# Mutating a minibinder against a Meloidogyne expansin-like protein

The starting design was a 69-residue minibinder with two helices joined by a loop. It had no clearly defined position on its target, an expansin-like EG45 domain-containing protein from Meloidogyne. All structures and binding effects described here were inferred by computation, not observed in experiments.

Target sequence: MCLSEENASGVVDSYLDTPRDGIFTFYGIGGEGACGIDTASASIPGMSAAASYVLFDSNAKWIPSCFEDKHVVRNDKICINKCVKIEYKGKTLTVPINNECPGCPVNHVDLSRKAFDWLEPLDGVVGRATSSTIIFFIFKKIFLDATITYIKC

Starting binder sequence: MRERDEEFYEEFFKRFEKKYEKPFEEFLEEFKKRNPGYDPEDLEEAVIEFVRKYNGEFYEDFYEFRRRR

Predicted structure:
Amino acid sequence: MCLSEENASGVVDSYLDTPRDGIFTFYGIGGEGACGIDTASASIPGMSAAASYVLFDSNAKWIPSCFEDKHVVRNDKICINKCVKIEYKGKTLTVPINNECPGCPVNHVDLSRKAFDWLEPLDGVVGRATSSTIIFFIFKKIFLDATITYIKC
Amino acid sequence: MRERDEEFYEEFFKRFEKKYEKPFEEFLEEFKKRNPGYDPEDLEEAVIEFVRKYNGEFYEDFYEFRRRR
């Protein structure tokens, strides 16, 4: 990314470096890249986050990127060199923000599957359980309490 | 750091379990058709895809329930 934060819209500084008691989930709602950044090209292979809509500027401009194909990217401060740090069960994971979670308050981040699996693997789900047992497992497993901190990468 | 509230999740589950039981059963039938090598004793991938399909509803229900408390 050759975007300059100095020229980007939005206000994120007041949210940075403040640990928050929050949650993380997986499989964010957005199938679209809210930043225009392909998840496969994230700086951490396959690991990224959709951050709360509160951190995004709805009026941000879309401008040509420095990528060779010049595809447009969102010129919004939250999309430029911003990460979220998740502290969970003695593990610490920091991933870049490349997407927006429309249903997330500021203390809720929605992780790519690979990032979520690194923090909380889903292994051990067995097929002998009833549908209600599986639904209960889902509710307890996908809303995971953690310390969430927005930072500059 | 907030501690996990097991009573909250049990109440949430009881409130919404019936909403998702039939959708999950229907989803699993279709998942098995799309994945003929699927191991019926290992639901991990089916659960992951189901959560992906319904996560918008899960979030809406979760925060609606949380606000009422």

Mutations always refer to the binder, and each mutant was made from, and compared with, the best design so far.

## 1. L43I

L43I ranked about level with the starting design and was not kept. This second-helix mutation moved a branch closer to the backbone while preserving size and hydrophobicity. Neither version settled convincingly on the target.

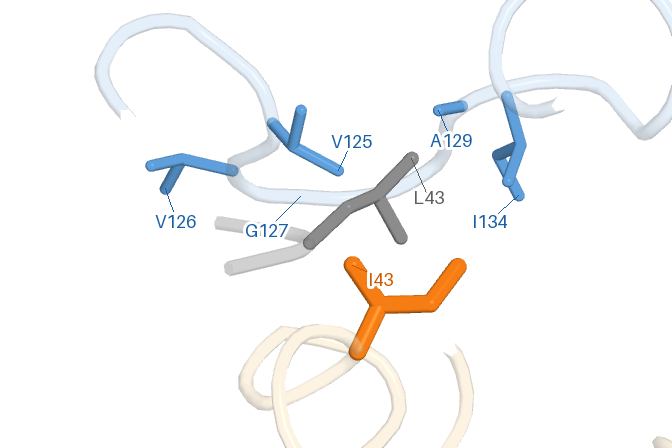
L43I near target V125, V126 and I134, with the old side chain in gray, the new one in orange and target residues in blue. Dashes in these pictures mark polar contacts in a single prediction; some don't hold up in repeat predictions, and the text doesn't count them.

## 2. L43Y + N55I + Y59V

The mutant L43Y + N55I + Y59V ranked lower, so the starting design stayed. Along the second helix, it added an aromatic ring at 43, removed a polar amide at 55 and shrank the side chain at 59. The binder's placement remained uncertain, leaving no contacts to explain the result.

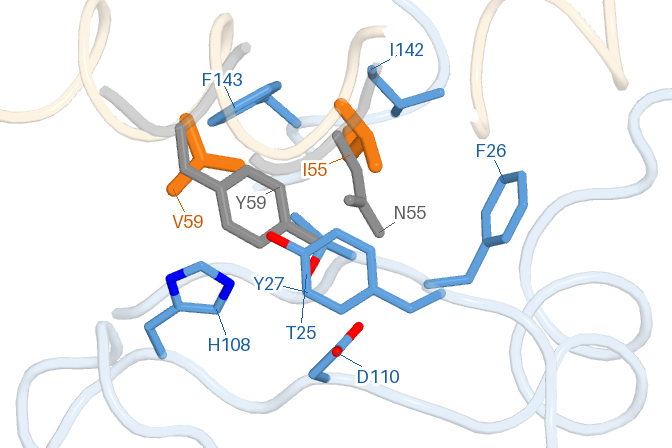
Y59V and N55I near target T25, F26, H108 and D110.

## 3. R4T + E25H + I48W

R4T + E25H + I48W gave a predicted loss and was dropped. It removed charges from the N-terminal loop and first helix and put a bulky indole on the second helix. With no dependable binding position before or after, the cause was unclear.

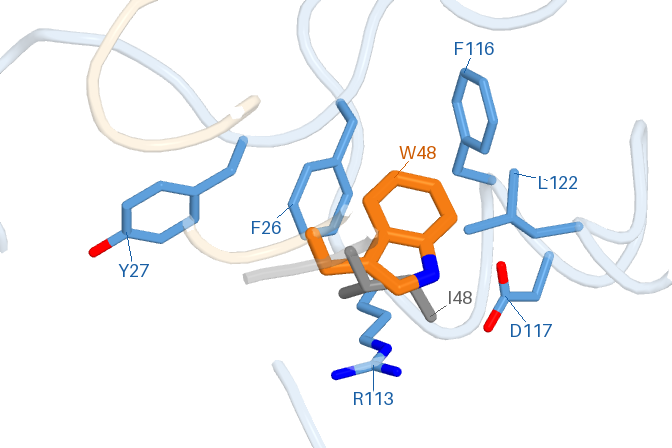
I48W near target F26, R113 and L122.

## 4. E44I + I48Y + Y63F

With E44I + I48Y + Y63F, the design ranked lower and was discarded. All lay in the second helix, where 44 became hydrophobic, 48 became aromatic and 63 lost its hydroxyl. The binder still had no well-defined site.

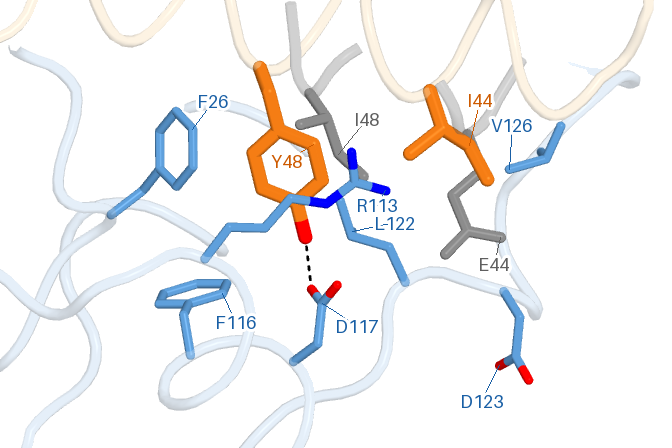
I48Y and E44I near target F26, R113, L122 and D123.

## 5. R52E

R52E brought a predicted gain and became the best design so far. The binder now took up a defined position, with E52 on its second helix lying against target G28 and forming a salt bridge with target R113.

As the only mutation, this charge reversal earned the credit. A plausible explanation is that the original arginine was repelled by target R113, whereas glutamate complemented it.

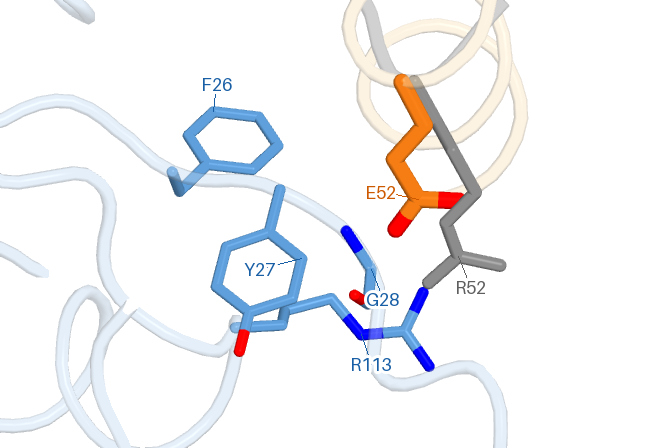
R52E near target F26, G28 and R113.

## 6. E6Q + E44V + I48F

A large predicted loss followed E6Q + E44V + I48F, and the mutant was rejected. In the first helix, binder E6 had formed a salt bridge with target K140. In the second, E44 had touched target L122, and I48 had nestled against target F26, R113 and L122.

The mutant no longer docked reliably. Glutamine could not supply the charge, and phenylalanine may have crowded the space that isoleucine filled, but neither effect was isolated.

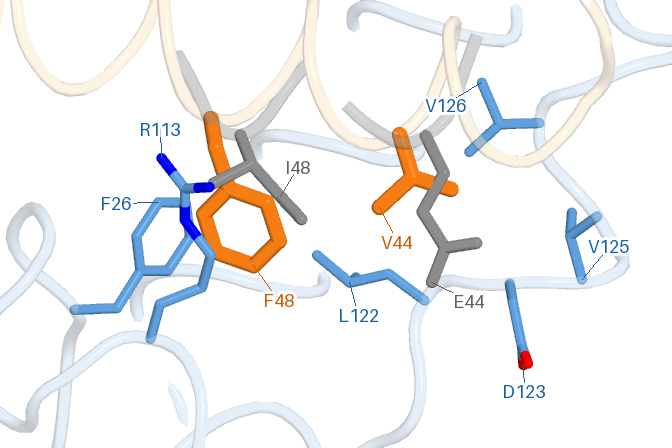
I48F and E44V near target F26, R113, L122 and V126.

## 7. F16L + E44L + Y59F

F16L + E44L + Y59F ranked far higher and became the best design so far. On the first helix, L16 kept the contact with target F139. On the second, position 44 shifted from target L122 to D123, V126 and I134, a largely nonpolar patch that plausibly suited leucine better than glutamate. Isoleucine and valine there had appeared in losing combinations, so hydrophobicity alone was no guarantee.

Binder F59 gave up tyrosine's hydrogen bonds to target T25 and D110 but kept the ring's packing, which extended to target C104. Elsewhere, binder Y9 gained a hydrogen bond to target D145, while E6 lost its salt bridge. The gain belonged to the combination.

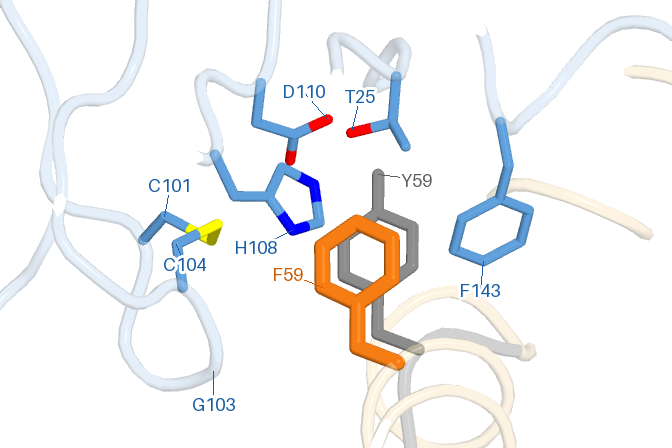
Y59F among target T25, C101, C104, H108, D110 and F143.

## 8. F13L + L28P + E52Y

The combination F13L + L28P + E52Y ranked far lower and was not carried forward. Binder F13 had rested on target F139 and K140, L28 on target S131, and E52 on target F26 and G28. Afterwards, the binder's placement became uncertain.

Proline lacks the backbone NH used in helical hydrogen bonding, so it may have distorted the first helix. The smaller side chain at 13 and the lost charge at 52 could also have contributed.

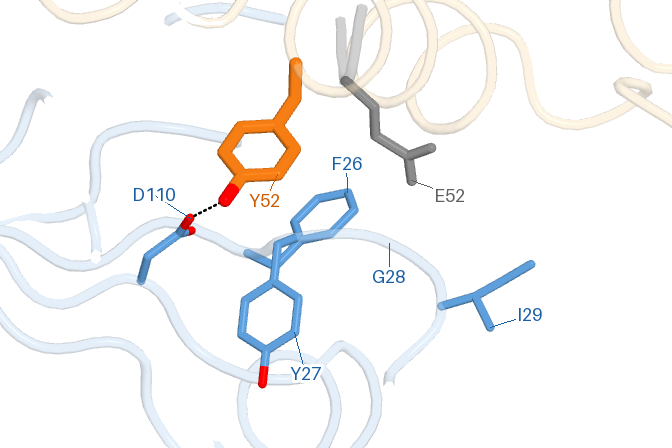
E52Y near target F26, Y27 and G28.

## 9. F12W + K32L + F58M

F12W + K32L + F58M produced a large predicted loss and was set aside. In the first helix, W12 still lay on target F143, but L32 could not make lysine's hydrogen bond to target S131. In the second, M58 reached only target F139, whereas phenylalanine had also covered target I142 and F143.

Binder L28 and L43 also left target S131. Loosening around that serine may have outweighed new contacts, such as binder F13 with target F136.

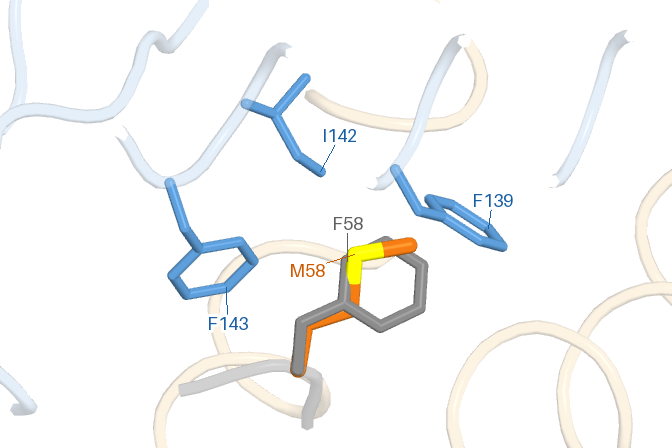
F58M beside target F139, I142 and F143.

## 10. Y9Q + E17F + Y38H

After Y9Q + E17F + Y38H, the design ranked far lower and was dropped. In the first helix, Q9 kept the hydrogen bond to target D145 but lost the ring's packing, and position 17 shifted from target F136 and F139 to I135 and F136. In the loop, H38 lost tyrosine's faint contact with target S131.

Binder R4 also lost its salt bridge to target D145 and its hydrogen bond to the backbone of target F143. A weaker N-terminal anchor was one possible cause.

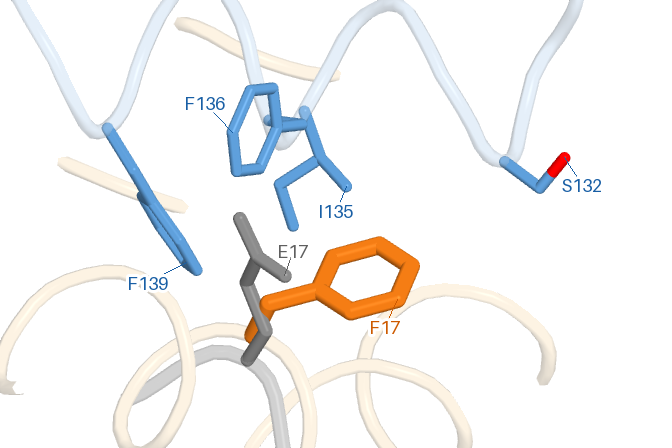
E17F near target I135, F136 and F139.

## 11. E17H + E41R + F62Y

E17H + E41R + F62Y ranked higher, making it the best design so far. On the first helix, H17 kept the contacts with target F136 and F139, offering a ring in place of an acid. On the second, Y62 retained the packing against target I23 and F143, and R41 grazed target D123 and V126, where glutamate had made no lasting contact.

A positive charge near target D123 may have helped, but the modest contact changes did not clearly explain the gain.

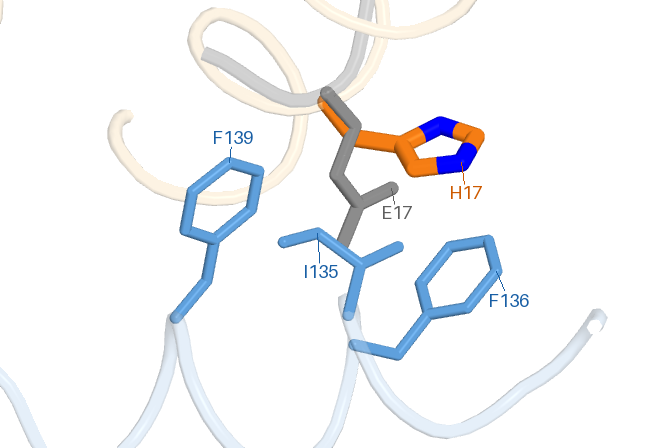
E17H beside target I135, F136 and F139.

## 12. L28Q + E45D + Y63I

The result of L28Q + E45D + Y63I was a large predicted loss, and the mutant was discarded. Binder L28 had leaned on target S131. On the second helix, E45 had formed a salt bridge with target R113, and Y63 had packed against target P105 while hydrogen bonding to target H108.

The binder lost its defined position. The shorter aspartate may have fallen short of the arginine, and isoleucine offered neither ring nor hydroxyl, though the individual costs were unknown.

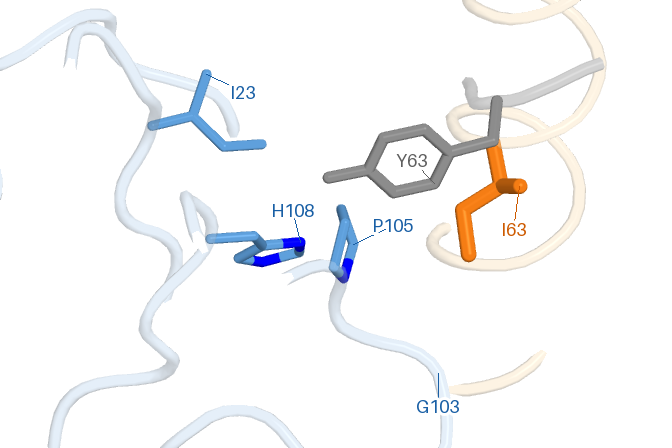
Y63I near target I23, P105 and H108.

## 13. F13W + H17S + E52H

F13W + H17S + E52H ranked far lower and was not kept. Binder W13 maintained its packing and added a hydrogen bond to the backbone of target F139. H52 lay against target F26, Y27 and G28 and hydrogen bonded to the G28 backbone, where glutamate had made only light contact.

However, the small S17 no longer reached target F139, and binder R2 and R4 lost their salt bridges to target D145. The new hydrogen bonds apparently did not compensate for what was displaced.

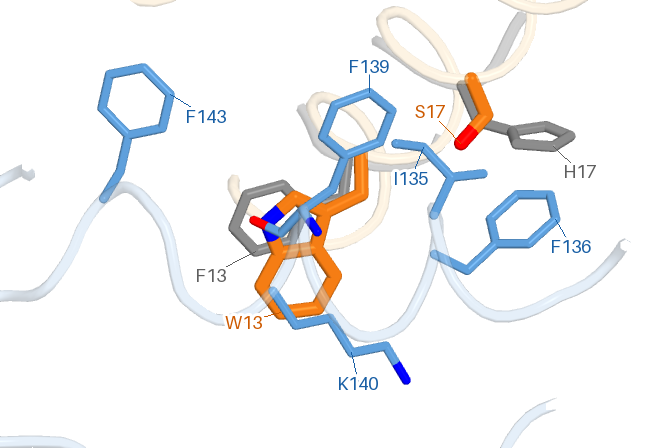
F13W and H17S near target F136, F139, K140 and F143.

## 14. F13Y + N55R + F58L

A predicted gain came with F13Y + N55R + F58L, which became the best design so far. Binder Y13 preserved the packing on target F139 and K140. On the second helix, N55 had only brushed target F26 and D110, whereas the longer, positive R55 formed a salt bridge with D110. L58 made lighter contact than phenylalanine with target F139, I142 and F143.

Binder Y20 and V47 also settled against target F139 and I135, respectively. The salt bridge was a plausible contributor, although it was never tested alone.

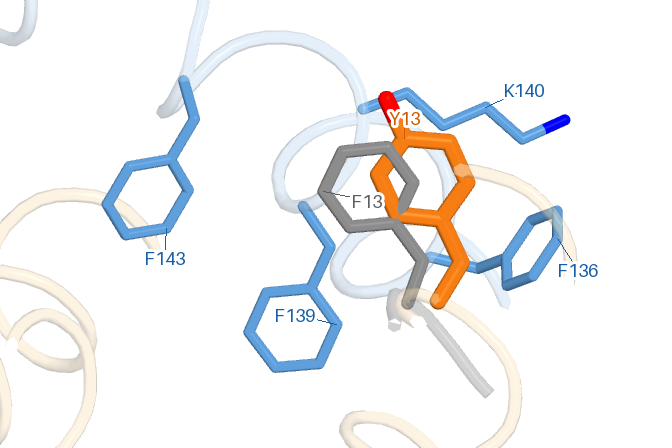
F13Y near target F136, F139, K140 and F143.

## 15. E21L

E21L left the ranking essentially unchanged and was not adopted. Neither glutamate nor leucine at this first-helix position made lasting contact with the target, so the added hydrophobic surface apparently found no partner.

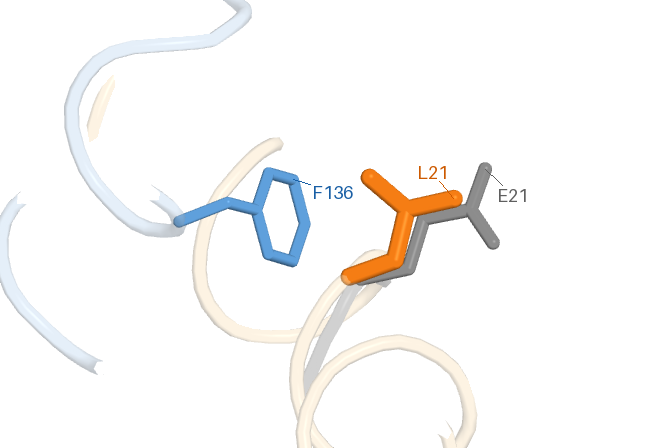
E21L with target F136 nearby.

## 16. E6P

With E6P, the design ranked about the same, and the mutation was not kept. Position 6 no longer held on to the target, and proline did not change that. Binder R4 lost its hydrogen bond to the target backbone at little apparent cost. Proline was perhaps tolerated because it sat near the start of the helix, where the backbone NH matters less.

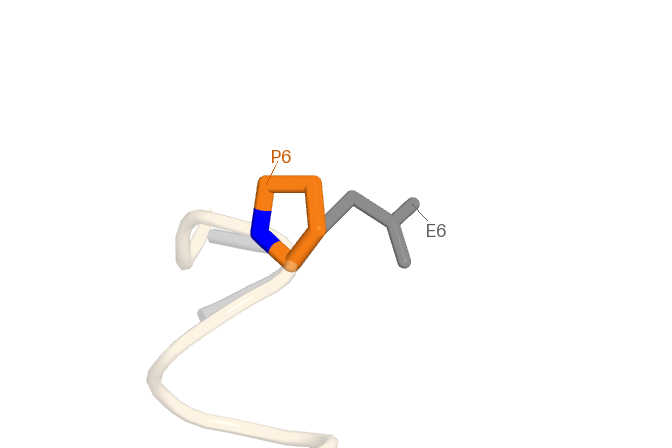
E6P, with no target residue close enough to be drawn.

## The best design and what the target wants

The overall best was mutant 14, which ranked far higher than the start and had a well-defined predicted interface. It carried F13Y + F16L + E17H + E41R + E44L + R52E + N55R + F58L + Y59F + F62Y.

Final binder sequence: MRERDEEFYEEFYKRLHKKYEKPFEEFLEEFKKRNPGYDPRDLLEAVIEFVEKYRGELFEDYYEFRRRR

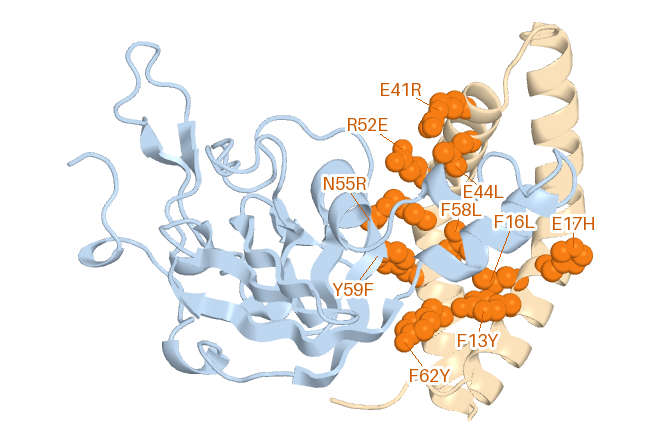
The whole final complex, with the target in pale blue, the binder in pale orange and side chains that differ from the start as orange spheres.

The predictions favored broad nonpolar coverage of the target's helical stretch from I134 to I142 and the adjacent F143. The binder's first helix supplied rings at 12, 13, 17, 20 and 24, with leucine at 16. Its second helix supplied aliphatic side chains at 43, 44, 47, 48 and 51, with L44 and I48 also covering target L122. Aromatics at binder 59, 62 and 63 covered the surface around target I23, T25, P105 and H108.

Around this packing, the predictions favored matched polar partners. Binder arginines at 2 and 4 and tyrosine at 9 met target D145, arginine at 41 met target D123, and arginine at 55 met target D110. Binder K32 hydrogen bonded to target S131, and E45 paired with target R113. Glutamate at binder 52, which finally hydrogen bonded to the backbone of target G28, was the only gain traced to a single mutation.

The predictions argued against arginine at binder 52. More tentatively, since these mutations came in combinations, they disfavored aromatics at 48, proline or glutamine at 28, a shorter acid at 45, and removing the side chains that anchored positions 9, 32 and 63.